# Sequence changes in a minibinder against a PTS EIIB type-3 domain

The surface covered by the binder combines a glycine-rich loop, a helix bearing exposed aromatic rings, and a neighbouring nonpolar patch edged with basic side chains. It belongs to a PTS EIIB type-3 domain-containing protein from Coprobacillaceae.

Target sequence: MNLLKILICCGGGFSSSYVTTRMQKQIKENHLENQVQIDFSPFSLMHEVIDQYDVVMCCPHLLMEIKLHFKDTGVPLYVLPPRMYGLMKLTEIVDDAKGVIDIYKQTKQNPVYFPGEENILRVTRINSYRHTHGGKDYGDI

Starting binder, 85 residues: SNYARKVRVLRQMVKQLIAAVRKYGVMQEVARTFAENVDSMSKMDLIEGIQILTAQLDQADYDVRVEDKNGKGVVTVEPKPGAQQ

Here is the predicted structure of the unmutated complex.
């Protein structure tokens, strides 16, 4: 089994540490240590570590900073829907991460958006894209 | 300055969200952690903290409204209709 490596990227030091800690606790509680790794980086330092990860997941308030400074290094970057970010539900975030990787492999567009979610700040779902859409694959839109 | 005003309003919002969590007796560990840090949180921490606290309250069946009313942070938290036993 391959370890899924997720980098959480936020602008704040306290809030980012809190989110990362909450996600790491869920990994332990669900016995997923051999399947998922979650680390944190501030956005300003992301490019120094990004190639160690399969996907970067960013807080929604970094959207403008991403537009200004993000450069594609071959690692998909995904801005989390606001309610998903706030709830920090591991299983849903991991399922979106897998979808993001698949979309990136197919399209090479970065940042990655699920179909119809290009205005991410208006997206209201609390669950992953696949779980919200009845398990349908991203290629069927 | 406009930046300082925005930070002050955001901090007021976070402080009110913390008080709401304490008032309703939910998320006691979260409230303690945020209360210990709120006065040192950066602008981005405050924005992200509002997102976290609001989503957690919403999941706990509270409706949350967060508003900047003429330079004053105002937070309203009420139980969702029909959610209580």
């Amino acid at each position: 089994m391959n370890l899924l490596k997720i980098l959480i990227c936020c602008g704040g030091g306290f809030s980012s540490s809190y989110v990362t800690t909450r996600m790491q606790k869920q990994i332990k509680e669900n016995h997923l240590e051999n399947q998922v790794q979650i680390d944190f980086s501030p956005f300003s330092l992301m490019h120094e570590v990004i190639d160690q990860y399969d996907v970067v997941m960013c807080c929604p308030h970094l959207l403008m900073e991403i537009k200004l400074h993000f450069k594609d290094t071959g690692v998909p970057l995904y801005v989390l829907p606001p309610r998903m970010y706030g709830l920090m539900k591991l299983t849903e975030i991991v399922d979106d991460a897998k979808g993001v990787i698949d979309i990136y492999k197919q399209t090479k567009q970065n940042p990655v958006y699920f179909p119809g979610e290009e205005n991410i700040l208006r997206v209201t779902r609390i669950n992953s894209y696949r779980h919200t859409h009845g398990g349908k694959d991203y290629g069927d839109i | 300055s406009n930046y300082a005003r925005k930070v002050r309003v955001l901090r007021q919002m976070v402080k009110q969200l913390i008080a709401a969590v304490r008032k309703y007796g939910v998320m006691q560990e979260v409230a303690r952690t945020f209360a210990e840090n709120v006065d040192s949180m950066s602008k981005m921490d405050l924005i992200e903290g509002i997102q976290i606290l609001t989503a957690q309250l919403d999941q706990a069946d509270y409706d949350v409204r967060v508003e900047d009313k003429n330079g004053k942070g105002v937070v309203t938290v009420e139980p969702k209709p029909g959610a209580q036993q």

The binder's second helix and the following loop cover the target's Phe14 and Tyr18, while its third helix runs from target Gly11 across to Leu87. All structures and all effects of mutation described here come from computational prediction, not measurement.

## Phenylalanine 34 to tyrosine, aspartate 45 to asparagine, glycine 49 to lysine and alanine 55 to isoleucine

These mutations are predicted to impair binding severely, and the start remains the running best. No reliable complex emerges. In the starting binder, Asp45 hydrogen-bonds to the backbone of target Gly13, Phe14 and Ser15. Asparagine removes that charge and lysine adds bulk near target Ser15, but the four effects cannot be separated.

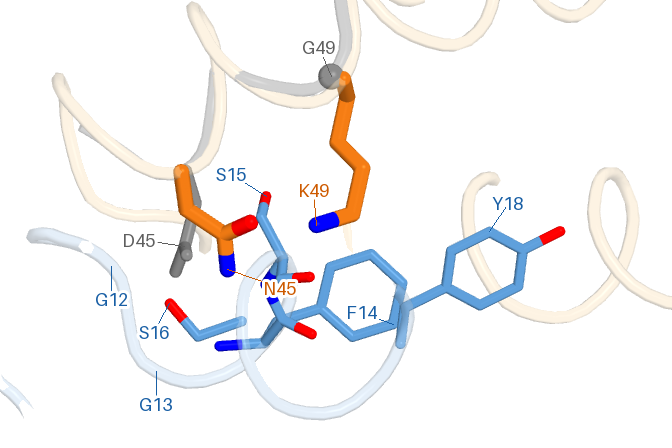
Aspartate 45 to asparagine and glycine 49 to lysine, overlaid on the earlier pose, with old side chains gray, new ones orange and target residues, including Phe14 and Ser15, blue. The close-ups each come from a single predicted structure, whose polar contacts are dashed; the description keeps to bonds found in a majority of the models.

## Methionine 44 to aspartate and glutamine 51 to isoleucine

This design is predicted to bind far more tightly and becomes the running best. Asp44 stays against target Gly11 and turns methionine's contact with target His61 into a hydrogen bond. Ile51 gives up glutamine's bond to the backbone of target Pro82 but touches the target's Pro60 as well as Pro82 and Tyr85. A nonpolar side chain plausibly suits those rings, though either mutation could supply the gain.

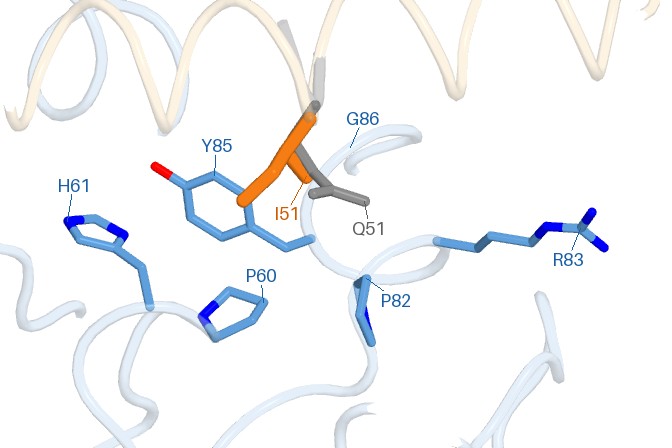
Glutamine 51 to isoleucine, beside target Pro60, Pro82 and Tyr85.

## Aspartate 45 to leucine and glutamate 48 to lysine

Predicted affinity is far lower with this pair, which is discarded. In the running best, Asp45 bonds to the backbone of target Phe14 and Ser15, and Glu48 to target Ser16 and Tyr85. The variant cannot be placed with confidence, perhaps because neither new side chain can accept a hydrogen bond.

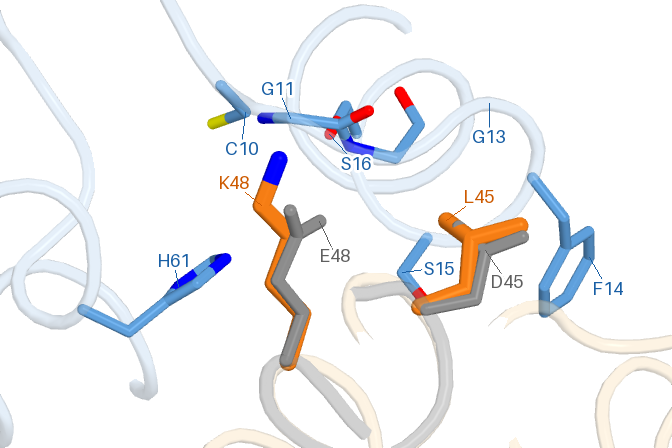
Aspartate 45 to leucine and glutamate 48 to lysine, superimposed on the earlier pose near target Cys10 through Ser16 and His61.

## Aspartate 58 to histidine

Histidine here leaves predicted binding about the same, so Asp58 stays. A salt bridge to target Arg83 gives way to a hydrogen bond and close contact with the same arginine, which may compensate for the lost charge pair.

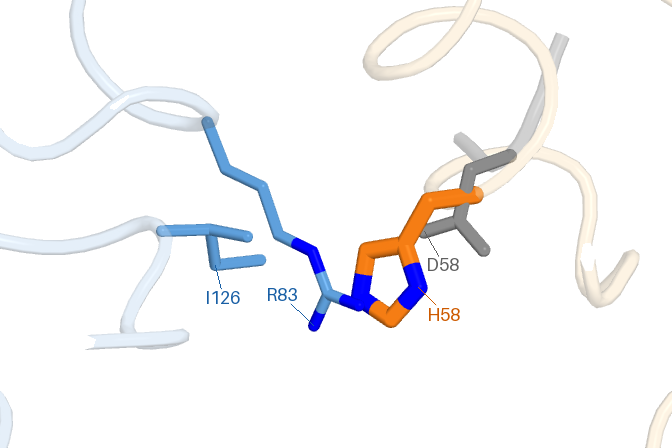
Aspartate 58 to histidine, with target Arg83 and Ile126.

## Aspartate 61 to glycine and lysine 72 to glutamine

Predicted affinity is essentially unchanged, and neither mutation is kept. Binder position 61 lies in a loop and position 72 in the second strand, and neither consistently reaches the target before or after.

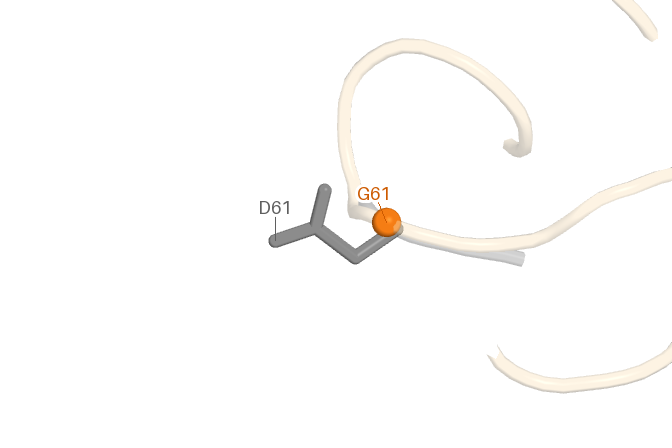
Aspartate 61 to glycine, with no target residue near enough to draw.

## Methionine 27 to aspartate

This mutation is predicted to improve binding and joins the running best. The loop methionine has no lasting partner, whereas Asp27 forms a salt bridge with target Arg22, as the binder's Glu29 now does too. Charge pairing at the rim appears to outweigh the loss of hydrogen bonds to target His61 and Ser16.

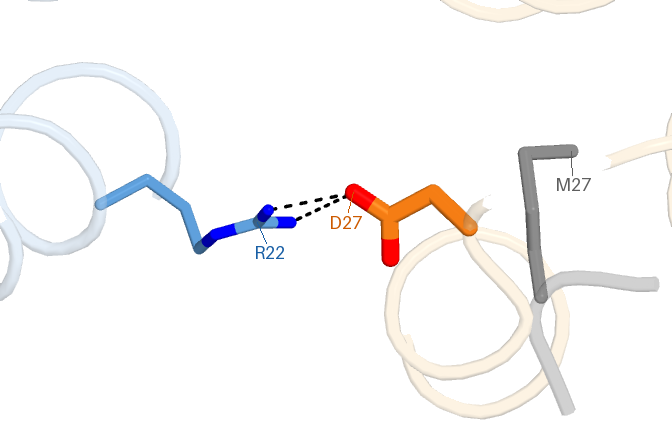
Methionine 27 to aspartate, next to target Arg22.

## Aspartate 45 to proline and alanine 55 to leucine

The result is a much poorer predicted binder, with no dependable pose, and is dropped. Proline lacks both the carboxylate and the backbone NH of Asp45, which bonds to target Phe14 and Ser15. Leucine may also crowd the spot where Ala55 meets target Arg83, Gly86 and Leu87.

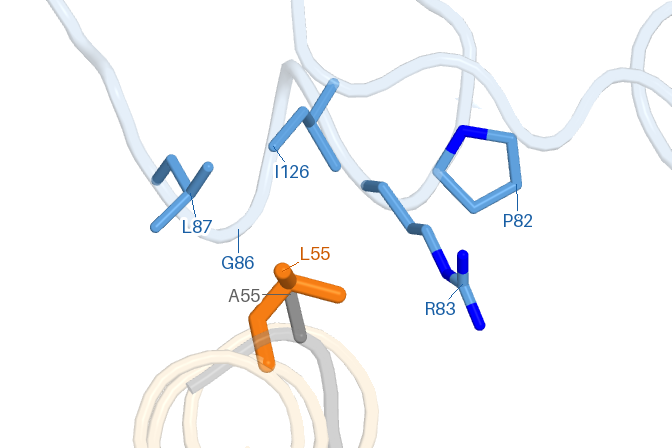
Alanine 55 to leucine, near target Arg83, Gly86 and Leu87.

## Valine 30 to lysine, methionine 41 to phenylalanine, isoleucine 51 to leucine and glutamine 59 to arginine

Together these are predicted to diminish binding greatly, and none is retained. Lys30 adds a hydrogen bond to valine's contact with target Tyr18 but brings positive charge near target Arg22. The binder shifts and loses its salt bridges to that arginine, suggesting repulsion as one cause. Leu51 trades target Pro82 for Tyr85, while Phe41 and Arg59 keep their predecessors' partners.

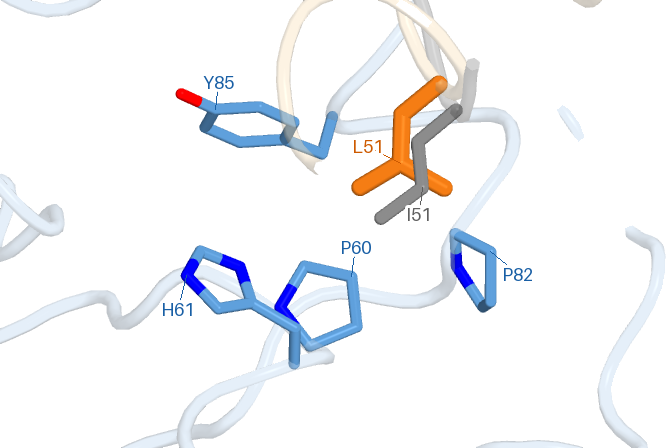
Isoleucine 51 to leucine, among target Pro60, Pro82 and Tyr85.

## Glutamate 48 to phenylalanine

With phenylalanine, predicted affinity falls sharply, so the running best stands. The ring touches the target's Phe14, Ser15, Tyr18, Val19, Tyr85 and Met88, but forfeits glutamate's hydrogen bonds to target Ser16 and Tyr85. Broader nonpolar contact seems a poor exchange for polar bonding at this point on the third helix.

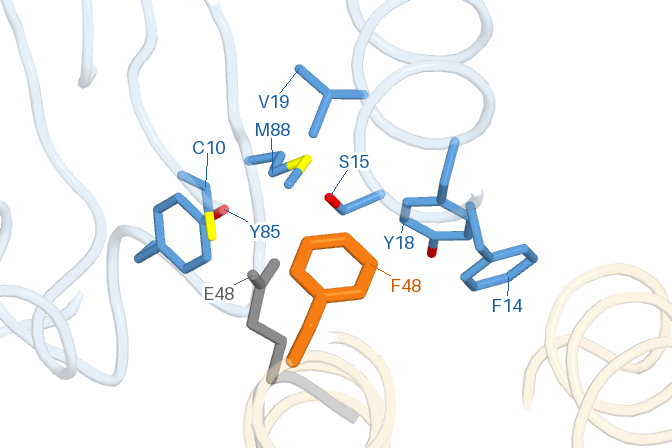
Glutamate 48 to phenylalanine, with target Ser15, Tyr18, Tyr85 and Met88.

## Lysine 72 to glutamine

On its own, this mutation makes no appreciable difference to predicted binding and is left out. Neither side chain engages the target from this strand.

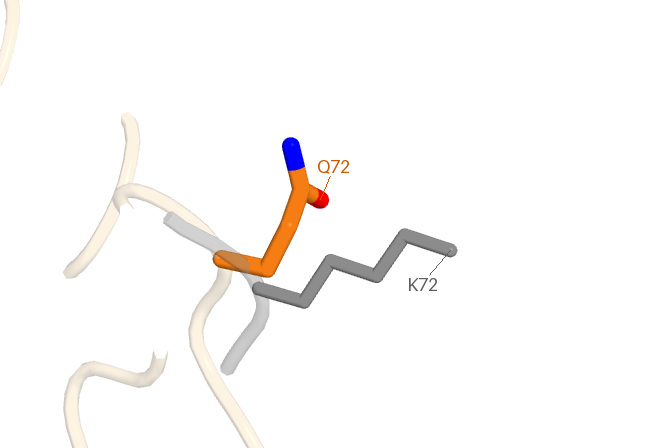
Lysine 72 to glutamine, too distant for any target residue to be shown.

## Glutamate 29 to aspartate, asparagine 37 to isoleucine, glutamate 48 to isoleucine and glutamine 59 to valine

This design is predicted to bind far more weakly and is set aside. Asp29 preserves the salt bridge to target Arg22, and Val59 the contact with target Leu87. Ile48 occupies glutamate's site without its hydrogen bonds. Ile37 only grazes target Phe14, which also loses the binder's Phe34 and Met41, so both polar and nonpolar losses may contribute.

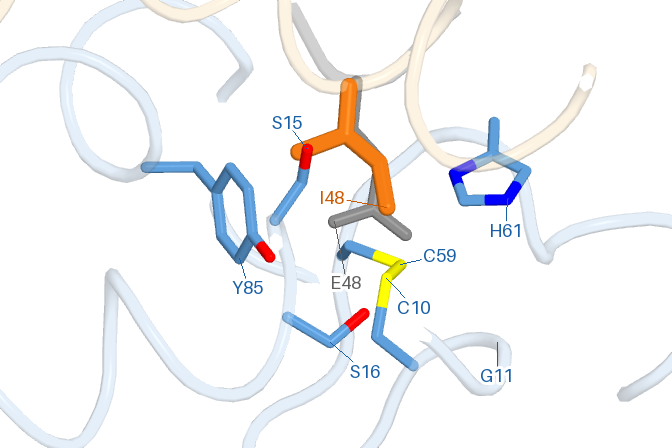
Glutamate 48 to isoleucine, near target Cys10, Ser15, His61 and Tyr85.

## Aspartate 27 to leucine, glutamate 29 to lysine, phenylalanine 34 to valine and isoleucine 52 to methionine

A large drop in predicted affinity follows, leaving the running best in place. Both acidic partners of target Arg22 disappear, and Lys29 approaches the like charge of target Lys25. Val34 reaches target Phe14 but no longer Ser15 or Tyr18, which Met52 now touches as it leaves target Val19 and Gly86. Poorer charge matching is a likely contributor.

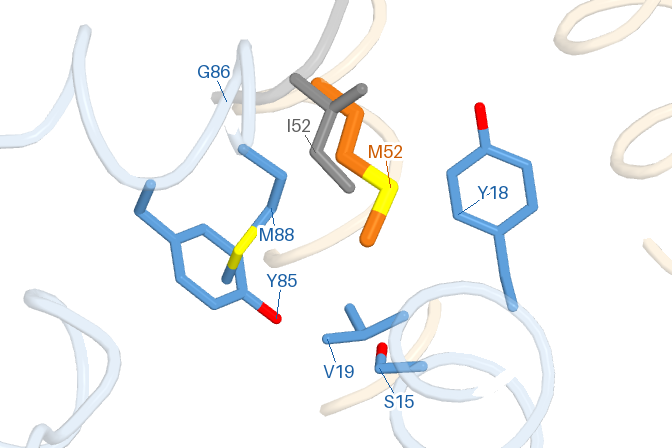
Isoleucine 52 to methionine, amid target Ser15, Tyr18, Val19 and Tyr85.

## Valine 30 to methionine, glutamate 48 to serine, glutamine 56 to asparagine and glutamine 59 to glutamate

These mutations are predicted to boost binding, and all four enter the running best. Ser48 loses glutamate's bond to the backbone of target Ser16 but hydrogen-bonds to the target's Ser15, His61 and Tyr85. Glu59 still lies against target Leu87 and adds a salt bridge to target Lys89. Asn56 maintains the bond to the backbone of target Gly86, while Met30 merely brushes target Tyr18, where valine made firmer contact. The new polar interactions may explain the gain, but no single mutation can be credited.

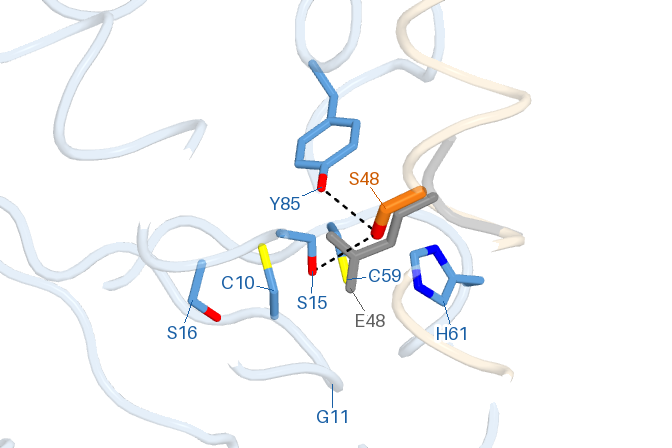
Glutamate 48 to serine, with target Ser15, His61 and Tyr85.

## Methionine 30 to tryptophan

Tryptophan makes a poorer predicted binder, so Met30 remains. The indole rests more fully on target Tyr18 and Arg22, yet Ile51 loses target Pro60 and Ile52 loses target Gly86. Bulk on the second helix may disturb the seating of the third.

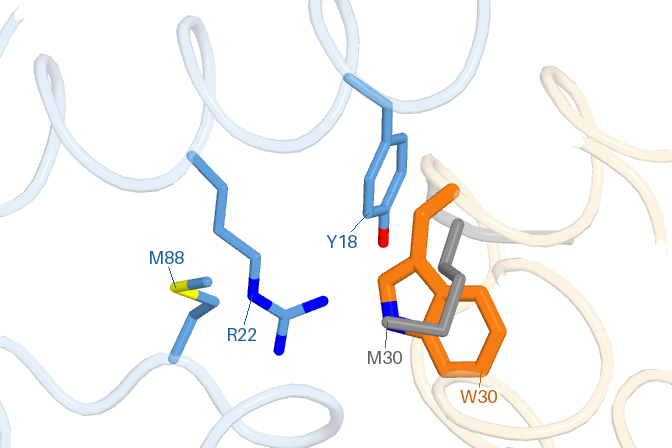
Methionine 30 to tryptophan, beside target Tyr18, Arg22 and Met88.

## Methionine 30 to tryptophan, aspartate 44 to threonine, aspartate 45 to glutamine and alanine 55 to tryptophan

Predicted binding is much weaker, and the set is rejected. Thr44 reproduces aspartate's contacts, but Gln45 touches target Phe14 without any of the former hydrogen bonds. Trp30 leans on target Tyr18, Val19 and Arg22, Trp55 exchanges target Gly86 for Arg83, and Ile51 parts from both target prolines. Lost bonds and added bulk could each be responsible.

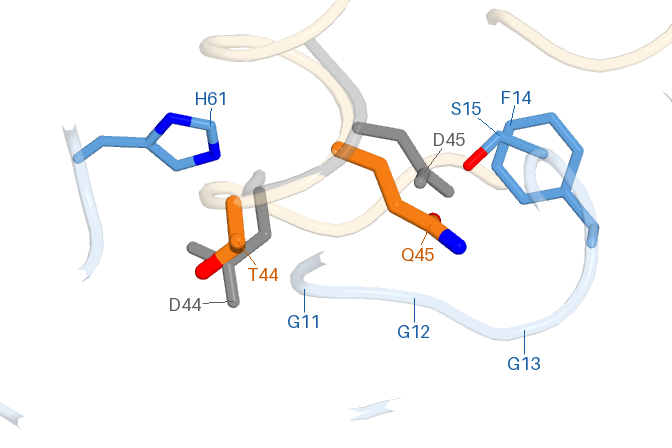
Aspartate 44 to threonine and aspartate 45 to glutamine, by target Gly11 through Ser15 and His61.

## Asparagine 37 to leucine and methionine 41 to leucine

Predicted affinity holds roughly level, and the pair is not carried forward. Both leucines lie against target Phe14, as the residues they replace do, suggesting that this ring accepts more than one kind of neighbour.

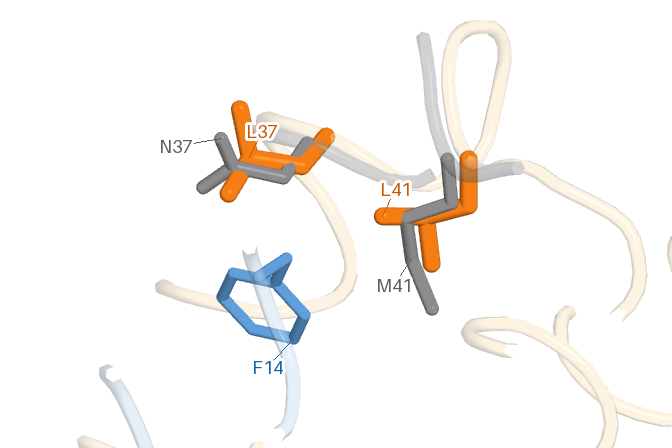
Asparagine 37 to leucine and methionine 41 to leucine, with target Phe14.

## Serine 48 to threonine

This mutation is predicted to impair binding, and serine is retained. Thr48 touches target Ser15 and Tyr85 but makes none of serine's hydrogen bonds, and the backbone of Asp44 loses its bond to target His61. The extra methyl group probably keeps the hydroxyl from aligning with its partners.

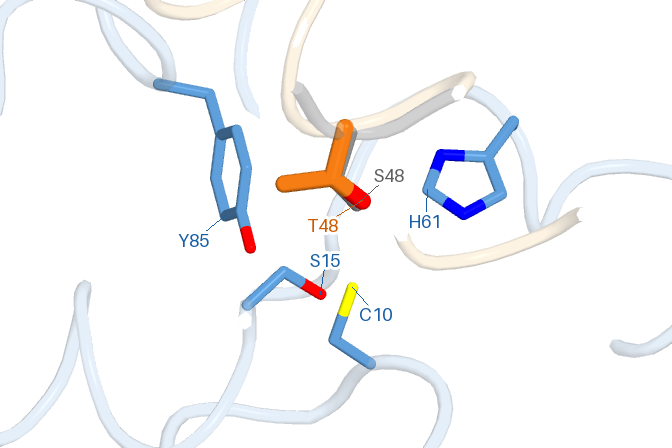
Serine 48 to threonine, among target Cys10, Ser15, His61 and Tyr85.

## Aspartate 45 to arginine

Arginine is predicted to diminish binding drastically and is not adopted. No trustworthy pose remains. Aspartate bonds to the backbone of target Phe14 and Ser15 at the start of a helix, where exposed NH groups favor a compact anion. A long cation presumably mismatches both the space and the charge.

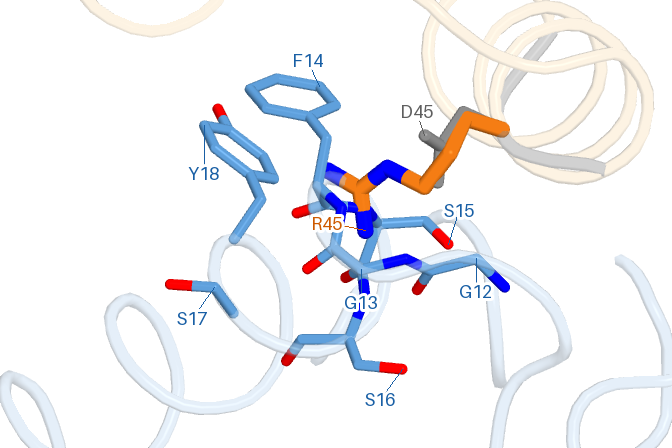
Aspartate 45 to arginine, placed on the earlier pose beside target Gly12 through Tyr18.

## Asparagine 37 to tyrosine, aspartate 45 to leucine, isoleucine 47 to alanine and serine 48 to aspartate

This combination is a far poorer predicted binder and does not replace the running best. Its placement is uncertain, so only the old contacts offer clues. Leucine cannot make the side-chain bonds of Asp45, alanine shortens the residue covering target His61, and the other mutations alter partners of target Phe14 and Tyr85.

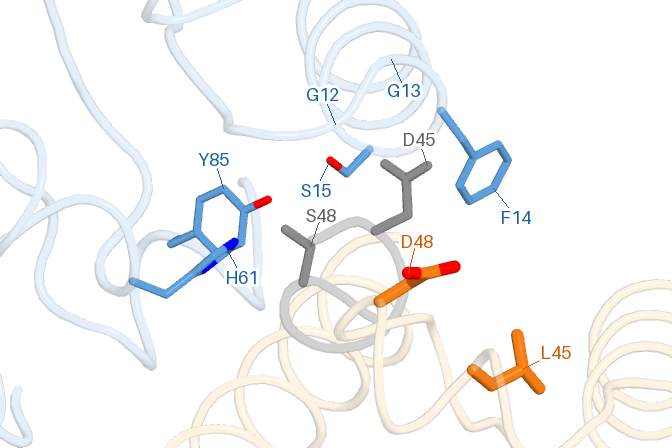
Aspartate 45 to leucine and serine 48 to aspartate, overlaid on the earlier pose near target Phe14, Ser15, His61 and Tyr85.

## What the target wants from a binder

The best design overall carries Asp27, Met30, Asp44, Ser48, Ile51, Asn56 and Glu59. It is predicted to bind far more tightly than the start, through a confidently modelled interface.

Final sequence: SNYARKVRVLRQMVKQLIAAVRKYGVDQEMARTFAENVDSMSKDDLISGIIILTANLDEADYDVRVEDKNGKGVVTVEPKPGAQQ

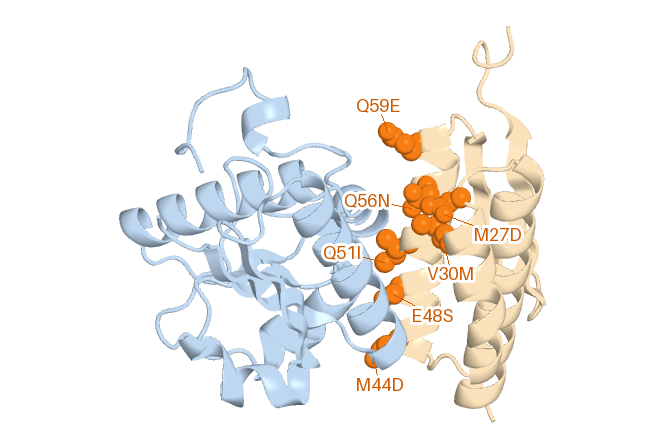
The whole final complex, with the target pale blue, the binder pale orange and side chains that differ from the start as orange spheres.

The predictions favor a polar centre on the binder's third helix. Asp45 caps the target helix at Phe14 and Ser15, and every design replacing it fares far worse, although only arginine is tested alone. Position 48 appears to need well-aligned hydrogen bonds: serine and glutamate supply them, whereas threonine and phenylalanine do not.

Around that centre, the favored designs provide nonpolar cover. Ile51 meets the target's Pro60, Pro82 and Tyr85, Ile47 covers target His61, and a small Ala55 fits against target Gly86 and Leu87. The binder's Thr33 and Phe34 cover target Phe14 and Tyr18, with leucines tolerated at positions 37 and 41. At the rim, the binder's Asp27, Asp58 and Glu59 pair with target Arg22, Arg83 and Lys89 respectively, though histidine serves about equally at 58.

The predictions argue against losing Asp45, placing tryptophan at 30, or trading hydrogen bonds at 48 for bulk. Positive charge near target Arg22 and large side chains at binder position 55 also look unfavorable, though that evidence comes only from combined mutations.